How can a small helical protein cover a surface where oily side chains lie beside charged ones? That is the problem at this site on an archaeal PIN domain-containing protein, whose helices mix aromatic residues, leucines and alanines with arginine, lysine and glutamate. All structures and changes in binding here come from computation, not experiment.

Target sequence: MIAIDASALACFLLKEEGWREVGEALKEGALSPDLVLKEVSNAILKRFRRGEMSKEEVDAALQALSALTGRALKVEEETKYVEEAIKVAMDRGLTVFDAVYIVFSKGKNLRLMTADDRQAKAASEEGVEVRLIQAKR

Starting minibinder, 65 residues: MKEEEKKRIVEIVKEYRKEHPDSLKNIDKAERILSQKVFVFAIEYGYDWDDAVDYVEYQIDQFEQ

The binder meets the target mainly through its second and third helices. Each step modifies the current lead, initially this starting design, and is compared with it.

What happens when V40E and W49H are combined?

Prediction: Computed binding goes down sharply. Binder Val40 originally rests against target Gln63 and Ala64, and binder Trp49 against target Phe12, Gly23, Leu26 and Lys27. The variant cannot be placed reliably. Making both nonpolar contacts more polar may be costly, though their effects cannot be separated.

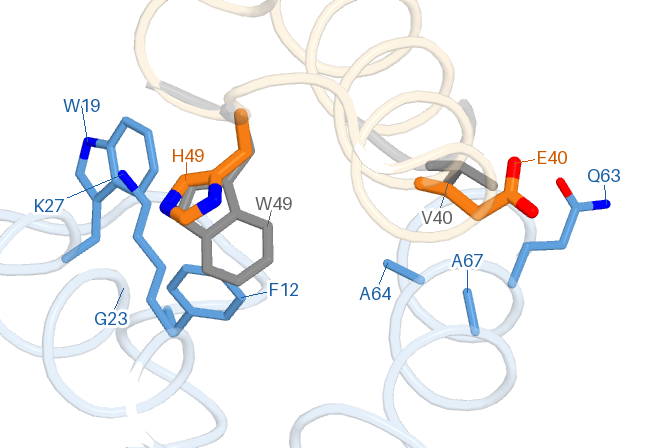
W49H and V40E near target Phe12, Lys27 and Ala64, with old side chains gray, new ones orange and target residues blue. Here and below, any dashes link polar atoms that lie close in one sampled model; the discussion ignores those that don't recur across predictions.

How does the design respond to F39W, D48W and D54N?

Prediction: It ranks lower, with no dependable binding geometry. The substitutions enlarge binder Phe39, which touches target Phe12, Leu13, Lys15 and Trp19, and remove the charges that binder Asp48 and Asp54 pair with target Lys27 and Arg20. Crowding or lost salt bridges could be responsible.

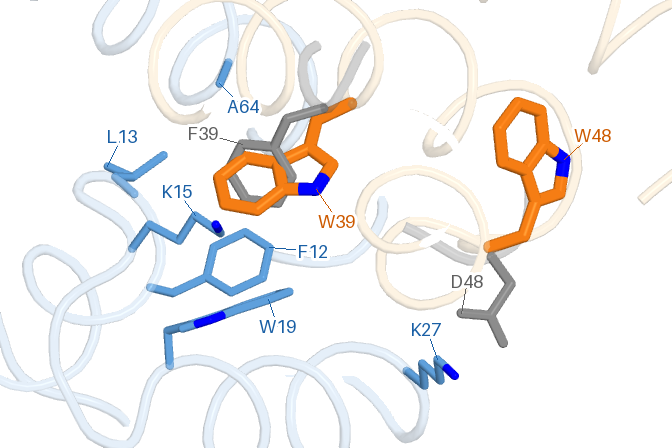
F39W and D48W beside target Phe12, Trp19 and Lys27.

What do F39L and D50N do together?

Prediction: The pair is predicted to be tolerated, with little change, and is not kept. Binder Leu39 retains only target Phe12. Binder Asn50 trades the aspartate's salt bridges to target Arg20 and Lys27 for contact with Arg20 and a hydrogen bond to Glu24, suggesting those bridges are replaceable.

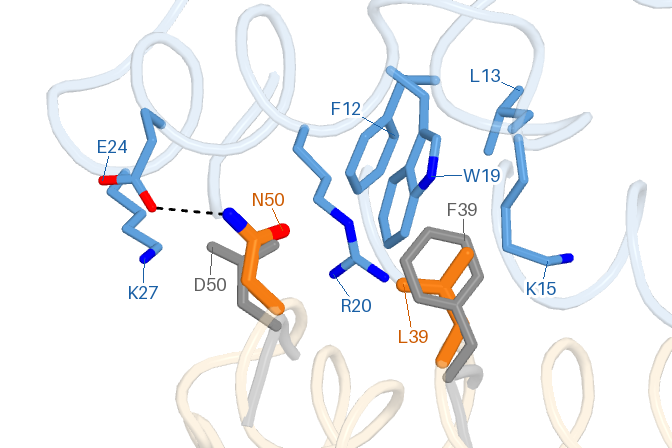
D50N and F39L with target Phe12, Arg20, Glu24 and Lys27.

What follows from W49I with I60L?

Prediction: The variant is predicted to bind much worse, and its position on the target is uncertain. Binder Ile60 has no lasting target contact, so suspicion falls on position 49, where a short, branched isoleucine may fit poorly between target Phe12 and Lys27. An effect of Leu60 on the fold remains possible.

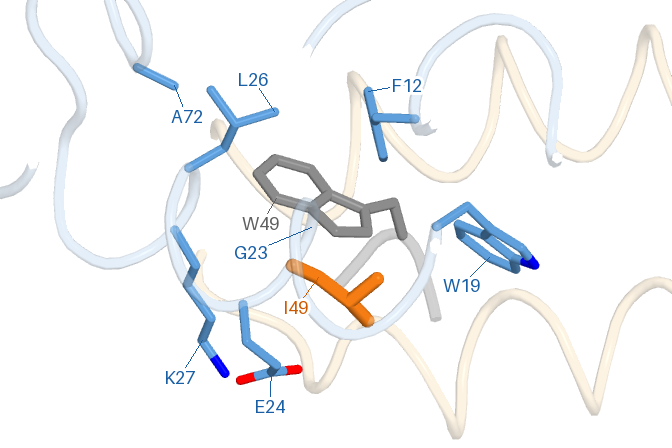
W49I among target Phe12, Leu26 and Lys27.

How do I33K and I43W fare?

Prediction: They are computed to be strongly unfavorable. In the current lead, binder Ile33 lies against target Glu56, and binder Ile43 against target Phe12, Ala67 and Leu68. Lysine could in principle pair with the glutamate, while tryptophan may be too bulky, but no trustworthy complex emerges to settle either point.

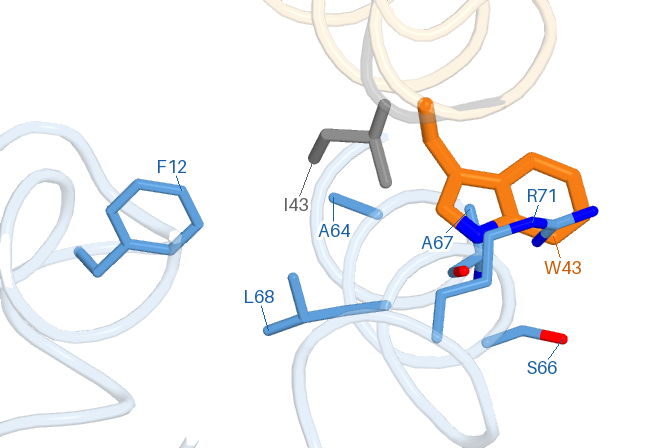
I43W near target Phe12, Ala67 and Leu68, with the variant superimposed on the earlier design's pose.

What about Q36E with I43Y?

Prediction: This design ranks far lower and has no reliable placement. Binder Gln36 hydrogen-bonds to target Lys15 and the Leu13 backbone, and glutamate lacks its hydrogen-bond donor. Position 43 again receives a large ring, so crowding is plausible, although neither aromatic is tested alone.

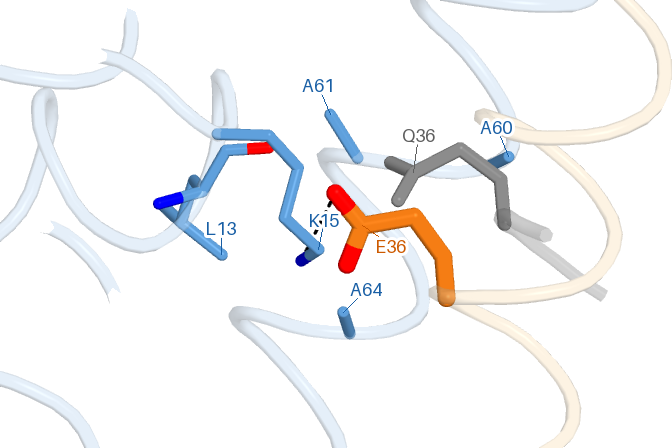
Q36E beside target Leu13, Lys15 and Ala60.

What is the effect of Q36F, D50I and E64R?

Prediction: Computed binding goes up, and this becomes the current lead. Binder Phe36 exchanges hydrogen bonds for packing against target Leu13, Ala60 and Ala61. Binder Ile50 gives up salt bridges to lie along target Trp19, Arg20, Gly23 and Glu24, while binder position 64 stays off the interface. Burying more nonpolar surface may explain the gain, which belongs to the set as a whole.

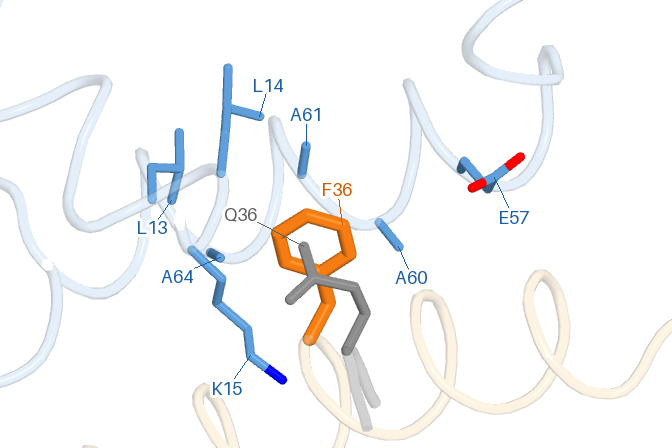
Q36F with target Leu13, Ala60 and Ala61.

What does V53L do by itself?

Prediction: It is predicted to be advantageous and is carried forward. Like valine, binder Leu53 touches target Lys15 and Trp19, but it also reaches Phe12. The extra carbon probably fills space beside that ring, outweighing a lost salt bridge between binder Glu57 and target Lys15.

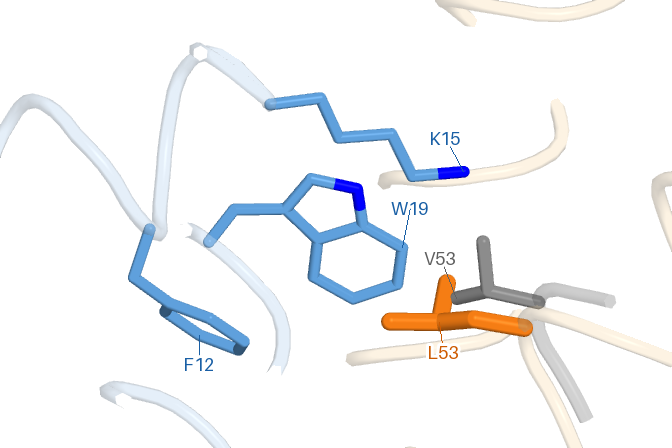
V53L against target Phe12, Lys15 and Trp19.

How does W49M compare?

Prediction: The variant ranks lower. Binder Met49 keeps target Leu26 and Lys27 but loses the tryptophan's contacts with Phe12 and Ala72, along with its hydrogen bond to the Gly23 backbone. In these surroundings, the slimmer side chain apparently does not make up for the ring.

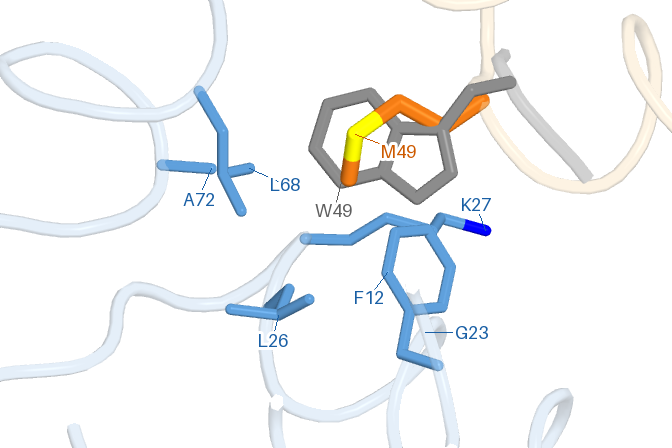
W49M near target Phe12, Gly23, Leu26 and Lys27.

And if F39L accompanies W49M?

Prediction: The pair is computed to be favorable and becomes the current lead. Binder Met49 makes the same contacts as in the previous step. Leu39 keeps target Phe12 while giving up Ala64 and Leu68, and binder Phe36 gains target Met53. F39L is the only difference from the previous variant, so it helps alongside Met49. The contacts do not clearly explain why, though a smaller residue may let the helices settle differently.

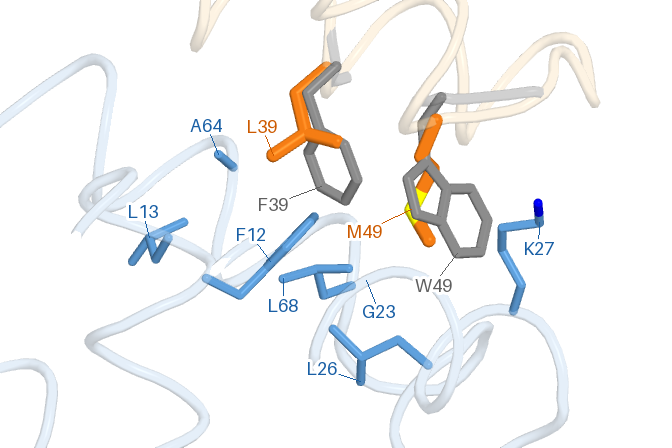
W49M and F39L with target Phe12, Leu26 and Lys27.

What comes of E31R, V40M and M49A?

Prediction: The design is predicted to bind worse. Binder Ala49 no longer reaches target Leu26 or Lys27, and Met40 keeps target Gln63 and Ala67 but loses Ala64. Binder position 31 goes from grazing target Lys15 to no persistent contact. Lost packing is the likely cost.

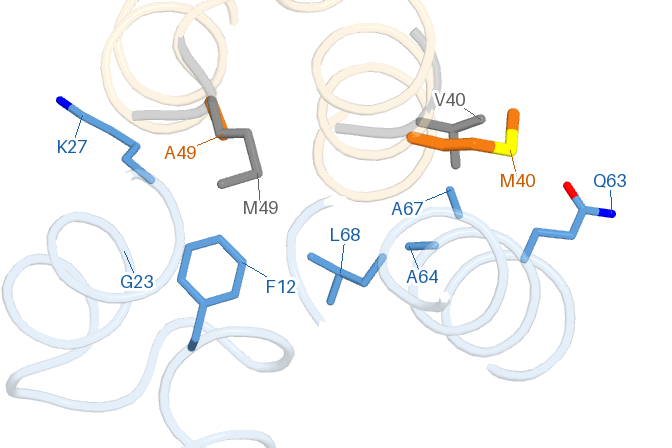
V40M and M49A near target Lys27, Gln63, Ala64 and Ala67.

How do I43V and I60M change matters?

Prediction: The variant ranks higher and becomes the current lead. Binder Val43 still touches target Leu68 and Arg71, but loses Ala67 and a backbone hydrogen bond to Arg71. Met60 stays away from the target, while binder Ser35 regains a hydrogen bond to target Lys15. A compact residue may suit position 43, but the contacts leave the gain largely unexplained.

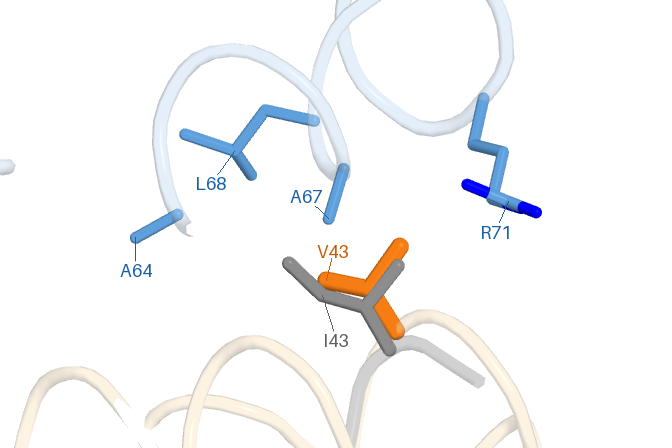
I43V beside target Ala67, Leu68 and Arg71.

What results from R8K, I27L and S35N?

Prediction: Computed binding is essentially unchanged, so the current lead stays. Binder positions 8 and 27 are off the interface before and after. Asn35 only brushes target Lys15, suggesting that the serine's hydrogen bond is not crucial.

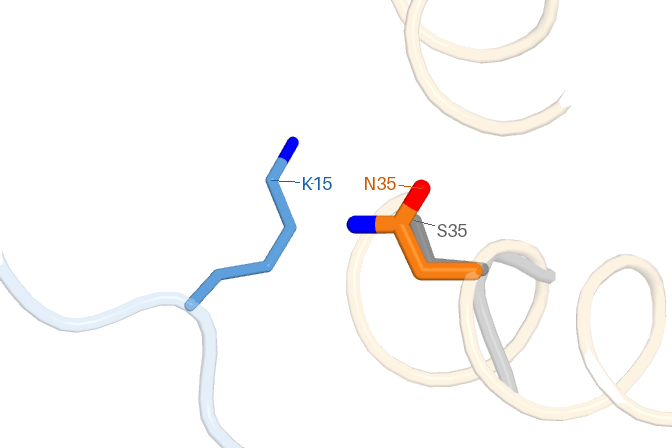
S35N next to target Lys15.

What happens with F36D?

Prediction: It is predicted to be damaging. Binder Asp36 forms a salt bridge with target Lys15 and a hydrogen bond to the Ala61 backbone, and still touches Ala60 and Ala64. It loses target Leu13 and Met53, however, and the polar bonds seem not to repay that loss.

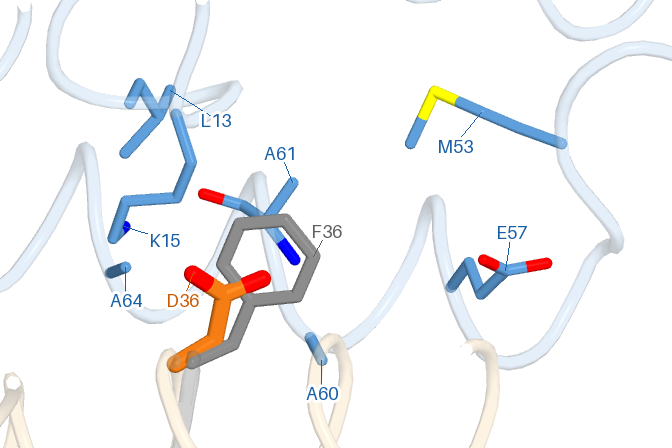
F36D among target Leu13, Lys15, Met53 and Ala61.

How does the design take I27L with K29E?

Prediction: It ranks about level and is not adopted. Binder position 27 remains out of contact. Binder Lys29 lies against target Glu57, whereas Glu29 hydrogen-bonds to target Ser54 and brings a like charge near Glu57. Attraction and repulsion may roughly cancel.

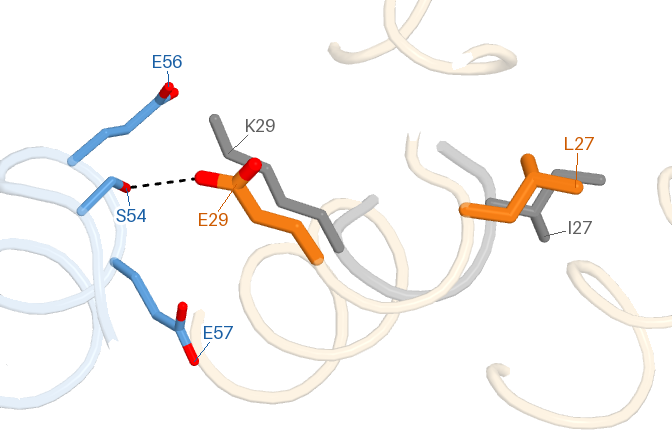
K29E and I27L, with target Ser54, Glu56 and Glu57.

What do F36L and M49Q bring?

Prediction: Computed binding goes down steeply. Binder Leu36 holds target Ala60 and Ala61 but loses Leu13, Met53 and Ala64. Binder Gln49 only skims the nonpolar patch around target Leu26 and Ala72 that methionine occupies. Either loss could contribute.

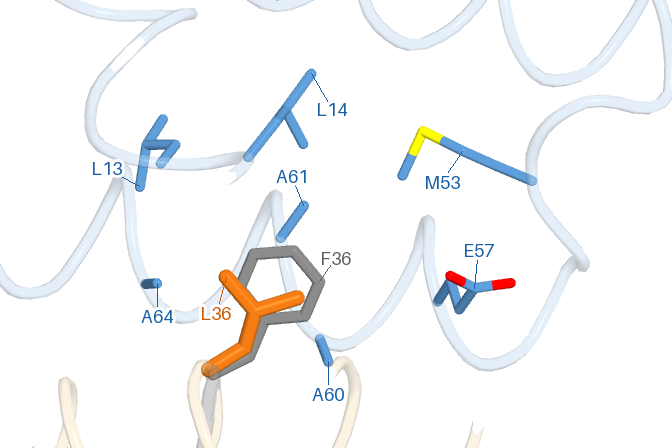
F36L near target Leu13, Met53, Ala60 and Ala61.

What does F36I do alone?

Prediction: It is computed to be strongly unfavorable. Like leucine, binder Ile36 reaches only target Ala60 and Ala61. Being hydrophobic is evidently insufficient, and the ring's breadth probably matters. Aspartate's milder penalty may reflect partial compensation by its polar bonds.

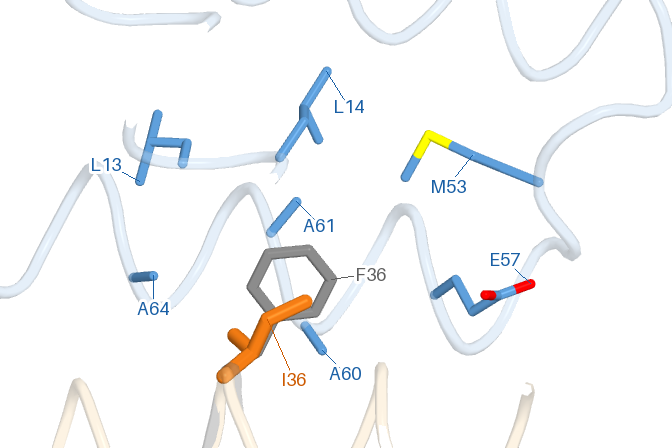
F36I near target Leu13, Met53, Ala60 and Ala61.

The best design overall carries Q36F, F39L, I43V, W49M, D50I, V53L, I60M and E64R. It ranks far above the start, with a confidently modelled interface.

Final sequence: MKEEEKKRIVEIVKEYRKEHPDSLKNIDKAERILSFKVLVFAVEYGYDMIDALDYVEYQMDQFRQ

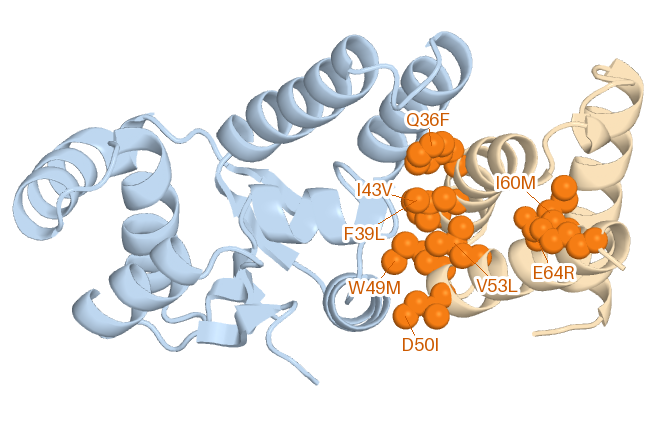
The final complex, with the target pale blue, the binder pale orange and side chains that differ from the start as orange spheres.

The predictions favor a nonpolar center bordered by salt bridges. Binder position 36 is best served by phenylalanine spanning target Leu13, Met53 and the nearby alanines, and position 53 by leucine reaching target Phe12 and Trp19. Binder Met49 suits target Leu26 and Lys27 when paired with Leu39. The favored design also has compact valines at 40 and 43 and isoleucine at 50, though their individual contributions are unresolved. Around them, binder Arg32 pairs with target Glu57, binder Asp48 with target Lys27, and binder Asp54 and Glu57 with target Arg20.

The predictions argue against aspartate or aliphatic replacements for Phe36. More tentatively, since these come only in combinations, they disfavor large rings at 43, glutamate at 40, and short or polar side chains at 49.